# Designing a minibinder for a Streptomyces ATP-binding protein

The target, an ATP-binding protein from Streptomyces: MDTAIASTARPRTVHHLLPSGPRAAGEARRSAARTLALHPVRCPQETACDILLIASELATNAVRHALPPYALTISLDRGRAGICVSDGSLSLPRRGDGHGPDATRGRGLQIVRALGADLFVSRSPRGKQVIAVITWRDP

The starting binder, a helical protein of 77 residues: PVYFEGVSREEFRRLAADVLELLKRASPEERREIAEEFRSLVRELRRQTPNASEREVLGQLLFVFYQLLYLKLYARR

A model of the two together, with the target as the first chain:
Amino acid sequence: MDTAIASTARPRTVHHLLPSGPRAAGEARRSAARTLALHPVRCPQETACDILLIASELATNAVRHALPPYALTISLDRGRAGICVSDGSLSLPRRGDGHGPDATRGRGLQIVRALGADLFVSRSPRGKQVIAVITWRDP
Amino acid sequence: PVYFEGVSREEFRRLAADVLELLKRASPEERREIAEEFRSLVRELRRQTPNASEREVLGQLLFVFYQLLYLKLYARR
């Protein structure tokens, strides 16, 4: 327990593959909880709960609307956290990926924004990354 | 608590150094892609945080940029 967690205040990045299907959200939440527990980031409890919820919602969104493989990446810094879920959706929307109501199924993303997070989407030939950044005042 | 503007000056320098180190490992094609993603990220960040200070915008920019670079280079290397 004494190795890496107390050594620095700079961002720490943790990367985990997520399972397909319904277990992804729980695994994302558990990974976020472990990351927060291991890094000495002073974070209000409400913000910590928000980070866990964001991880769960982004993972749910990816599994429901995107193609595998899925991964969670969390970066922690003083006063901010980046929660990223990546997927294997080849990115350029052509006909068929935005078909019907599932193209606008951003209920999880709306919840993430309502928690005060900034959302960024990055696309590449390798897949899509959805990044939520939440900030708080460092006491 | 005057450090609420993003990152402290020391943390900014460390983050910038990490970004520069990652960029040295990128191929010329990767650097071009990264530059395009960076410009898009800057526009999006400014649009979402119009009232943020210049230092806060830069700190947030470097933070998100570092995360994207980590993902791009980690996924293959």

The site consists mostly of β-strands. The binder's second helix lies against target Phe120, its third crosses the strands bearing Ser75, Gly82 and Ile131, and its first reaches Arg78 in a loop.

Nothing here is measured: the structures are models, and every effect on binding is a computational judgment of the modelled interface. Each round starts from the best design so far and is compared with it. Edited residues belong to the binder, and the partners they touch belong to the target.

## The third helix and the strands

Problem 1. Gln60 hydrogen-bonds to Arg80 and Asp118 and touches Val133, while Leu68 rests on Ser122 and Ile131. What do Gln60Arg and Leu68Ala do together?

Solution. The predicted effect is negative, and the model cannot place the binder reliably. Arginine may be repelled by target Arg80, and alanine offers less surface, but either edit could be responsible.

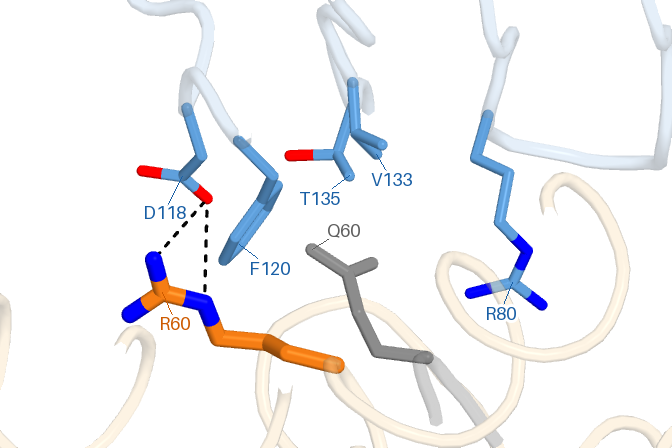
Gln60Arg near target Arg80, Asp118 and Val133, with the old side chain gray, the new one orange and target residues blue. Each close-up shows one of several predicted models, with close polar atoms joined by dashes; the text goes by what most predictions agree on, which may be fewer bonds.

Problem 2. Leu68 touches Ser122 and Ile131, and Leu71 lies against Thr73, Cys84 and Gln129. How do Leu68Met and Leu71Asp fare?

Solution. The pair is predicted to bind far better, and both edits are kept. Met68 meets Gln129, adding a backbone hydrogen bond. Asp71 retains the Cys84 contact and hydrogen-bonds to Thr73, Ser86 and Gln129. This polar patch probably suits a carboxylate better than leucine, though the edits share the credit.

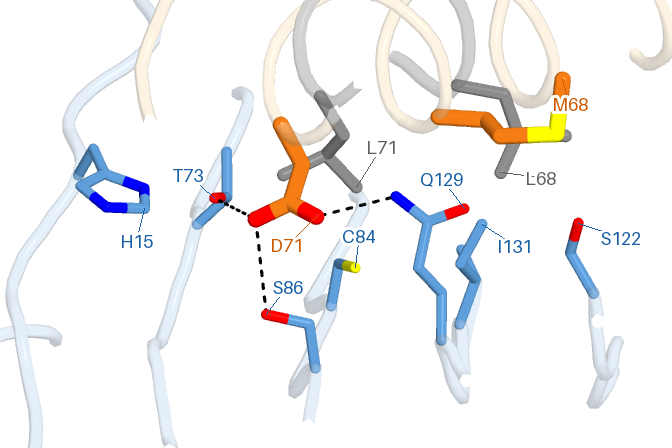
Leu71Asp and Leu68Met with target Thr73, Ser86, Gln129 and Ile131.

Problem 3. Phe63 covers Ser75, Arg80, Ala81, Gly82 and Val133, and Ala75 touches His15. What follows from Phe63Tyr with Ala75Leu?

Solution. The calculation strongly disfavors them and finds no dependable binding arrangement. Both add bulk, so crowding at either position is plausible.

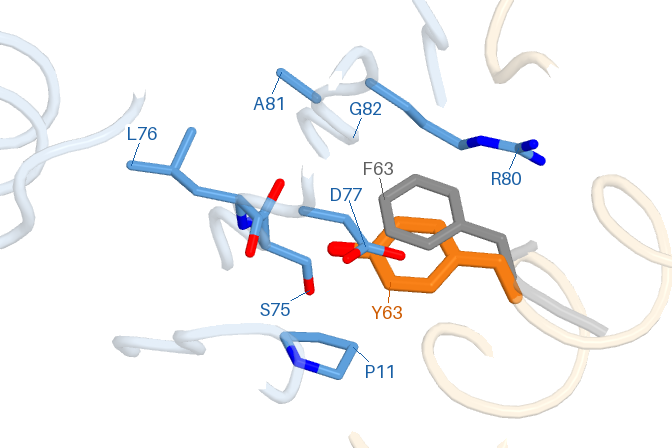
Phe63Tyr, overlaid on the earlier design's pose, near target Ser75, Arg80 and Gly82.

Problem 4. Leu41, in the neighboring second helix, sits against Phe120. What does Leu41Tyr do?

Solution. It is expected to hurt badly, and the binder's placement becomes uncertain. The space beside target Phe120 may be too tight for a rigid ring carrying a hydroxyl.

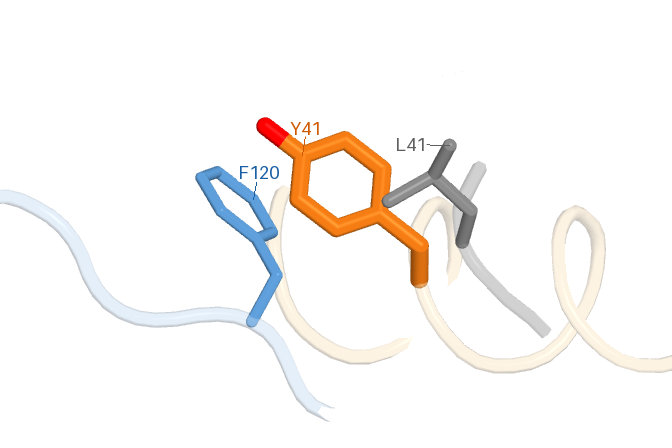
Leu41Tyr, overlaid on the earlier design's pose, beside target Phe120.

Problem 5. Phe63 lies over Gly82 and its neighbors. What is the effect of Phe63Trp?

Solution. Binding is predicted to weaken. Tryptophan keeps the old partners and adds Asp77, while binder Arg14 loses target Arg10. The larger ring may shift the binder on a patch already filled by phenylalanine.

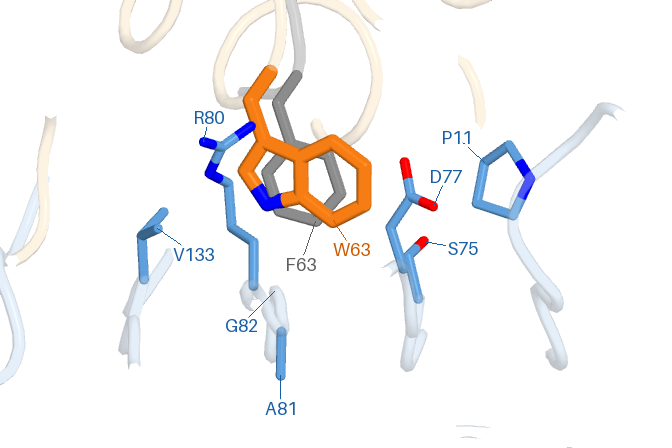
Phe63Trp with target Ser75, Asp77, Gly82 and Val133.

## Across the three helices

Problem 6. In the second helix, Glu37 hydrogen-bonds to Ser122 and touches Arg123, while Glu44 only grazes Leu119 and Phe120. How do Glu37Leu and Glu44Asn fare?

Solution. The predicted effect is strongly negative. Asn44 rests on Phe120, but Leu37 hardly reaches Ser122, and binder Glu33, Tyr66 and Tyr70 each lose a contact. Removing the Ser122 hydrogen bond may matter, although neither edit is tested alone.

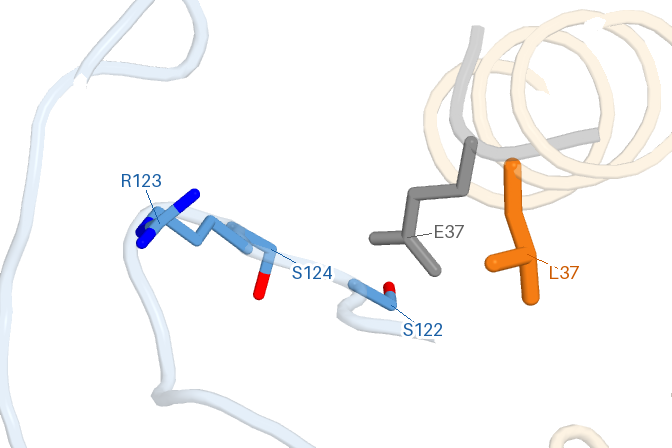
Glu37Leu near target Ser122, Arg123 and Ser124.

Problem 7. Glu11, in the first helix, forms a salt bridge with Arg78 but lies near the like-charged Asp77. Asp71 bonds to Thr73, Ser86 and Gln129. What do Glu11Ile and Asp71Lys do?

Solution. This variant is predicted to bind far worse and has no trustworthy pose. Isoleucine cannot form the salt bridge, and lysine cannot accept aspartate's hydrogen bonds. Either loss could explain the result.

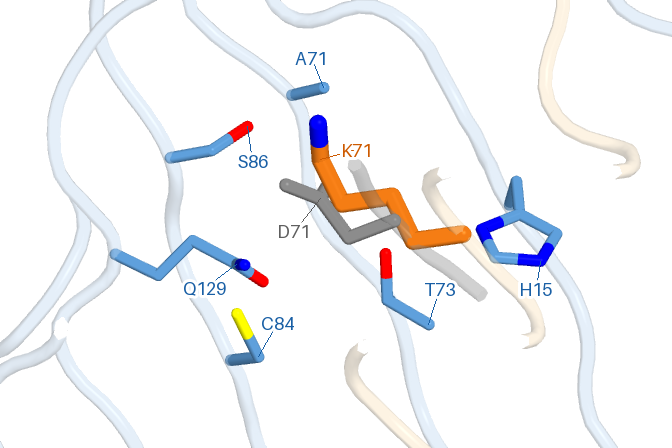
Asp71Lys near target Thr73, Ser86 and Gln129.

Problem 8. Phe63 covers the Gly82 patch, while Tyr66 touches Pro11 and hydrogen-bonds to Thr13. What comes of Phe63Tyr with Tyr66Phe?

Solution. The pair is disfavored by the calculation. Tyr63 gains hydrogen bonds to Ser75 and the Gly82 backbone, but Phe66 loses the Thr13 bond and only brushes the target. The new bonds apparently fail to offset that loss or the extra bulk at position 63.

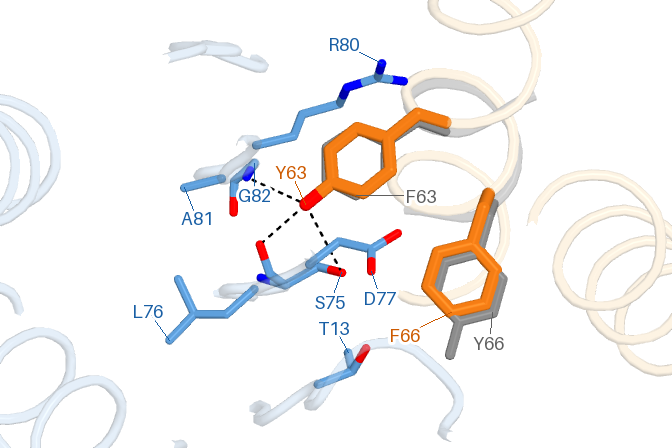
Phe63Tyr and Tyr66Phe with target Thr13, Ser75 and Gly82.

Problem 9. Met68 contacts Gln129 and makes a backbone hydrogen bond to it. What does Met68Thr do?

Solution. It is predicted to weaken binding greatly. Thr68 keeps those contacts and touches Ile131, yet binder Glu33, Glu37 and Leu41 lose their contacts with Pro125, Ser122 and Phe120, respectively. A short, branched side chain may seat the binder differently, loosening the second helix.

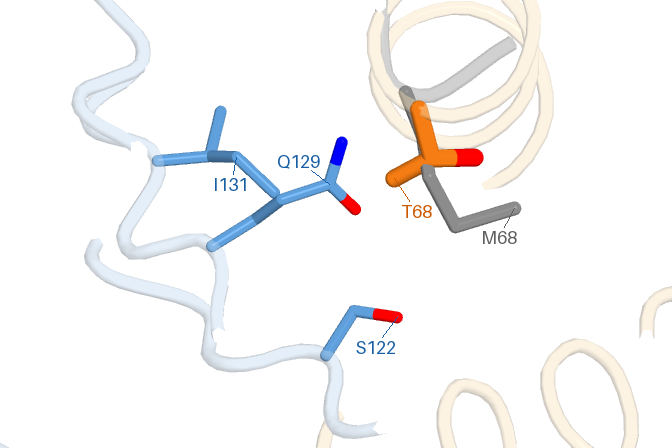
Met68Thr with target Ser122, Gln129 and Ile131.

Problem 10. Glu44 makes only glancing contact with Leu119 and Phe120. How does Glu44Gln fare?

Solution. The predicted effect is strongly positive, and the edit is carried forward. Gln44 lies against Phe120 and hydrogen-bonds to the Val121 backbone. Unlike a carboxylate, an amide can donate a hydrogen bond, and being neutral it is probably easier to bury beside the ring.

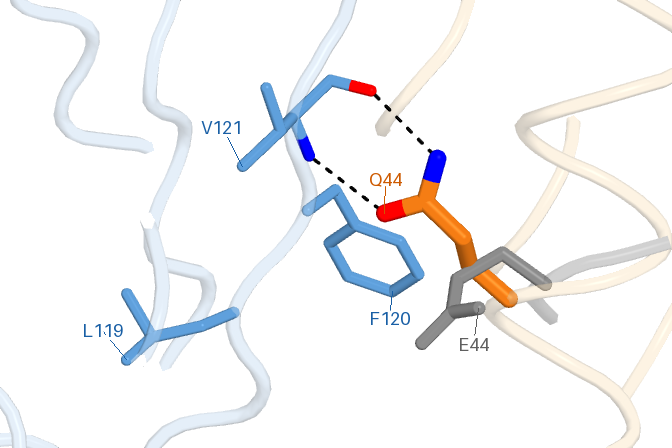
Glu44Gln with target Leu119, Phe120 and Val121.

## Along the third helix

Problem 11. Gly59 scarcely meets Arg80. Met68 now rests on Ser122 and Ile131, keeping its backbone bond to Gln129. What do Gly59Asp and Met68Ser do?

Solution. Together they are expected to hurt considerably. Asp59 forms a salt bridge with Arg80, but Ser68 retains only the backbone bond, and binder Glu33 and Glu37 lose polar contacts. The resemblance to Met68Thr suggests that shortening position 68 is the trouble.

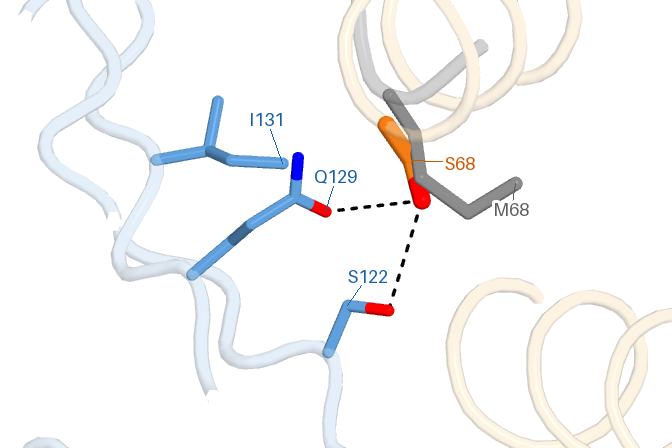
Met68Ser near target Ser122, Gln129 and Ile131.

Problem 12. Gly59 grazes Arg80. Gln67 hydrogen-bonds to Ser75 and the Thr73 backbone and touches Gly82, Cys84 and Ile131. What follows from Gly59Asp with Gln67Ile?

Solution. The design is predicted to bind better, so both edits stay. Asp59 makes a backbone hydrogen bond with Arg80, Ile67 sits on Ser75 and Gly82, and binder Tyr70 gains contact with His15. A nonpolar side chain may be cheaper to bury here than an amide, but the gain belongs to the pair.

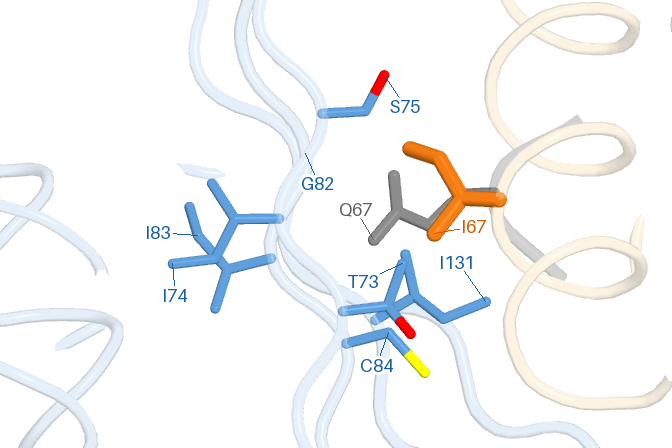
Gln67Ile with target Thr73, Ser75, Gly82 and Cys84.

## The flanking loops and the Phe120 strand

Problem 13. Leu15, in the first helix, touches Pro11. Glu33, in the second, meets Pro125 and forms a salt bridge with Arg126. How do Leu15Phe and Glu33Gln fare?

Solution. The calculation disfavors them. Phe15 finds no lasting partner, while Gln33 touches Ser124 and Pro125 and bonds to the Arg123 backbone. The Arg126 salt bridge disappears, as does binder Glu11's bridge to Arg78, and these losses may outweigh the new contacts.

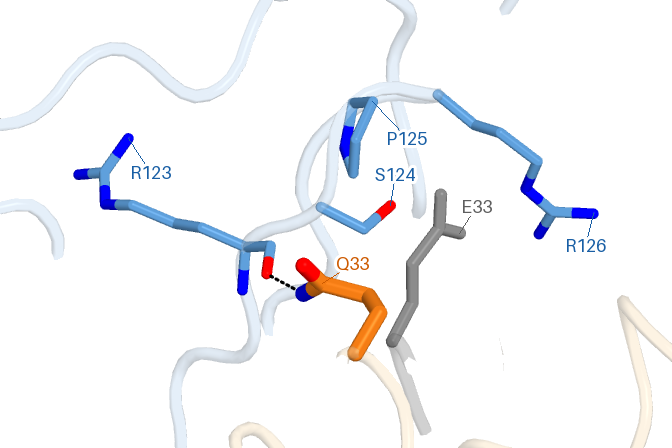
Glu33Gln with target Arg123, Pro125 and Arg126.

Problem 14. Asp18 forms a salt bridge with Arg10, and Tyr66 lies on Pro11 and bonds to Thr13. What do Asp18Gln and Tyr66Pro do?

Solution. The predicted effect is sharply negative. Neither new residue holds a steady contact, and binder Glu11 and Leu15 lose Arg78 and Pro11. Proline is the likelier cause, since it removes the ring and tends to distort a helix.

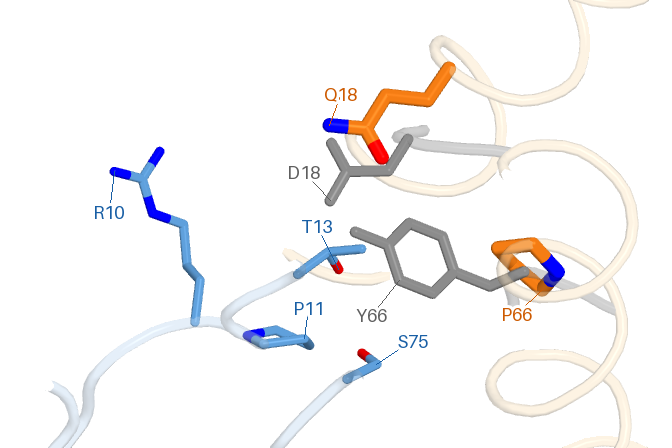
Tyr66Pro and Asp18Gln near target Arg10, Pro11 and Thr13.

Problem 15. Tyr3, in a loop, just brushes Thr135, and Leu45 rests on Phe120. What comes of Tyr3Phe with Leu45Gln?

Solution. Predicted binding is essentially unchanged, and the edits are not kept. Phe3 has no persistent partner, while Gln45 still touches Phe120. Glutamine's methylene groups may stand in for leucine there.

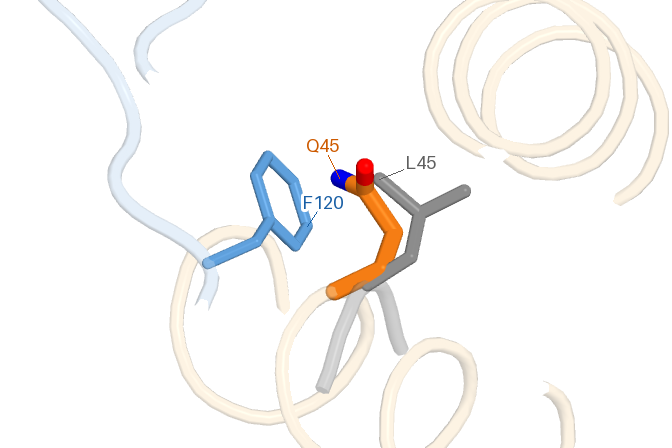
Leu45Gln beside target Phe120.

Problem 16. Arg14 lightly touches Thr8, and Asp18 pairs with Arg10. How do Arg14Tyr and Asp18Trp fare?

Solution. The predicted effect is neutral, so the best design so far stands. Tyr14 settles against Arg10 and Pro11, while Trp18 makes no steady contact. The new packing may offset the lost salt bridge, or this edge may contribute little.

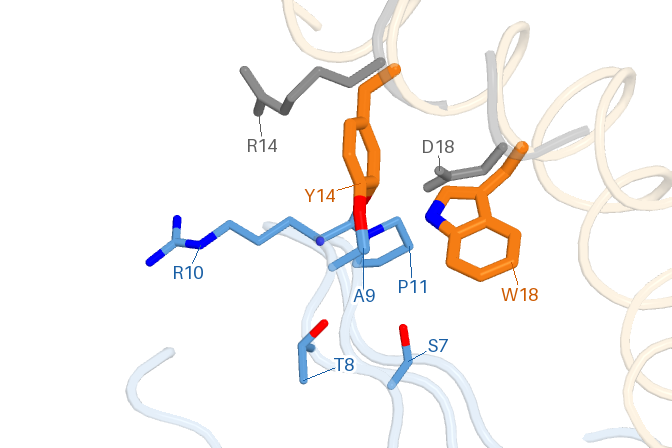
Arg14Tyr and Asp18Trp near target Thr8, Arg10 and Pro11.

Problem 17. Gln44 lies against Phe120 and bonds to the Val121 backbone. What does Gln44Arg do?

Solution. It is predicted to bind much worse. Arg44 loses both interactions and only skims Val121. Since glutamate also fares worse than glutamine, this spot seems to prefer a neutral amide to either charge.

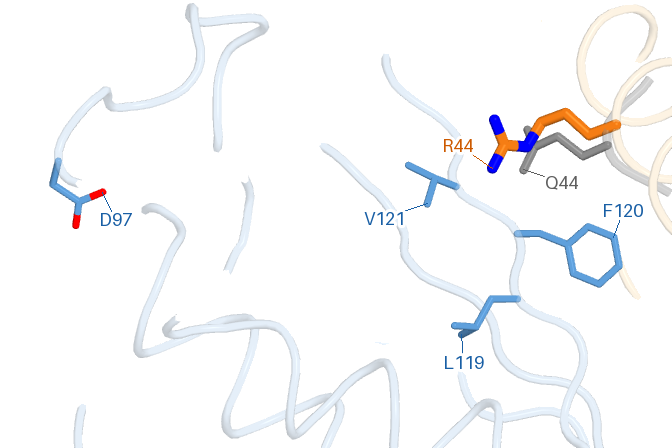
Gln44Arg near target Phe120 and Val121.

## What this target wants from a binder

The best design overall comes from round 12 and carries Glu44Gln, Gly59Asp, Gln67Ile, Leu68Met and Leu71Asp. It has a confidently modelled interface and is predicted to bind far better than the start.

Its sequence: PVYFEGVSREEFRRLAADVLELLKRASPEERREIAEEFRSLVRQLRRQTPNASEREVLDQLLFVFYIMLYDKLYARR

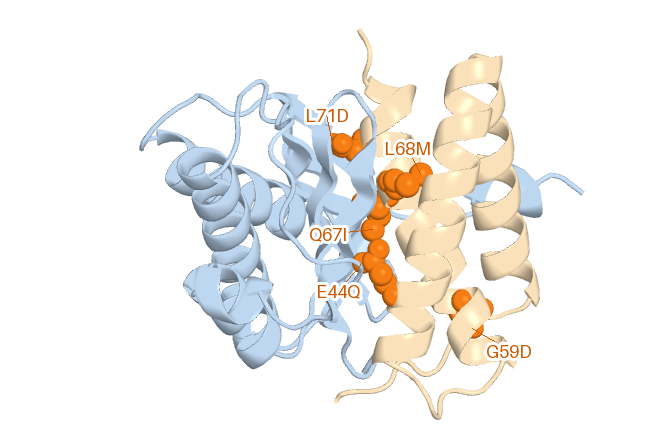
The final complex, with the target pale blue, the binder pale orange and side chains that differ from the start as orange spheres.

On the binder's second helix, the predictions favor leucine at 41 and glutamine at 44, both against target Phe120, with the amide bonding to the Val121 backbone. On the third, they favor phenylalanine at 63 over target Gly82 and a long nonpolar side chain, methionine, at 68. Each of these positions is supported by a single edit.

Paired edits give less certain support to binder Asp71 in the polar patch of target Thr73, Ser86 and Gln129, to Asp59 with Ile67, and to keeping Tyr66, Glu33 and Glu37. Binder positions 3, 14, 18 and 45 appear more tolerant.

The predictions argue against larger rings at 63, tyrosine at 41, charge at 44, short side chains at 68 and, less directly, proline at 66.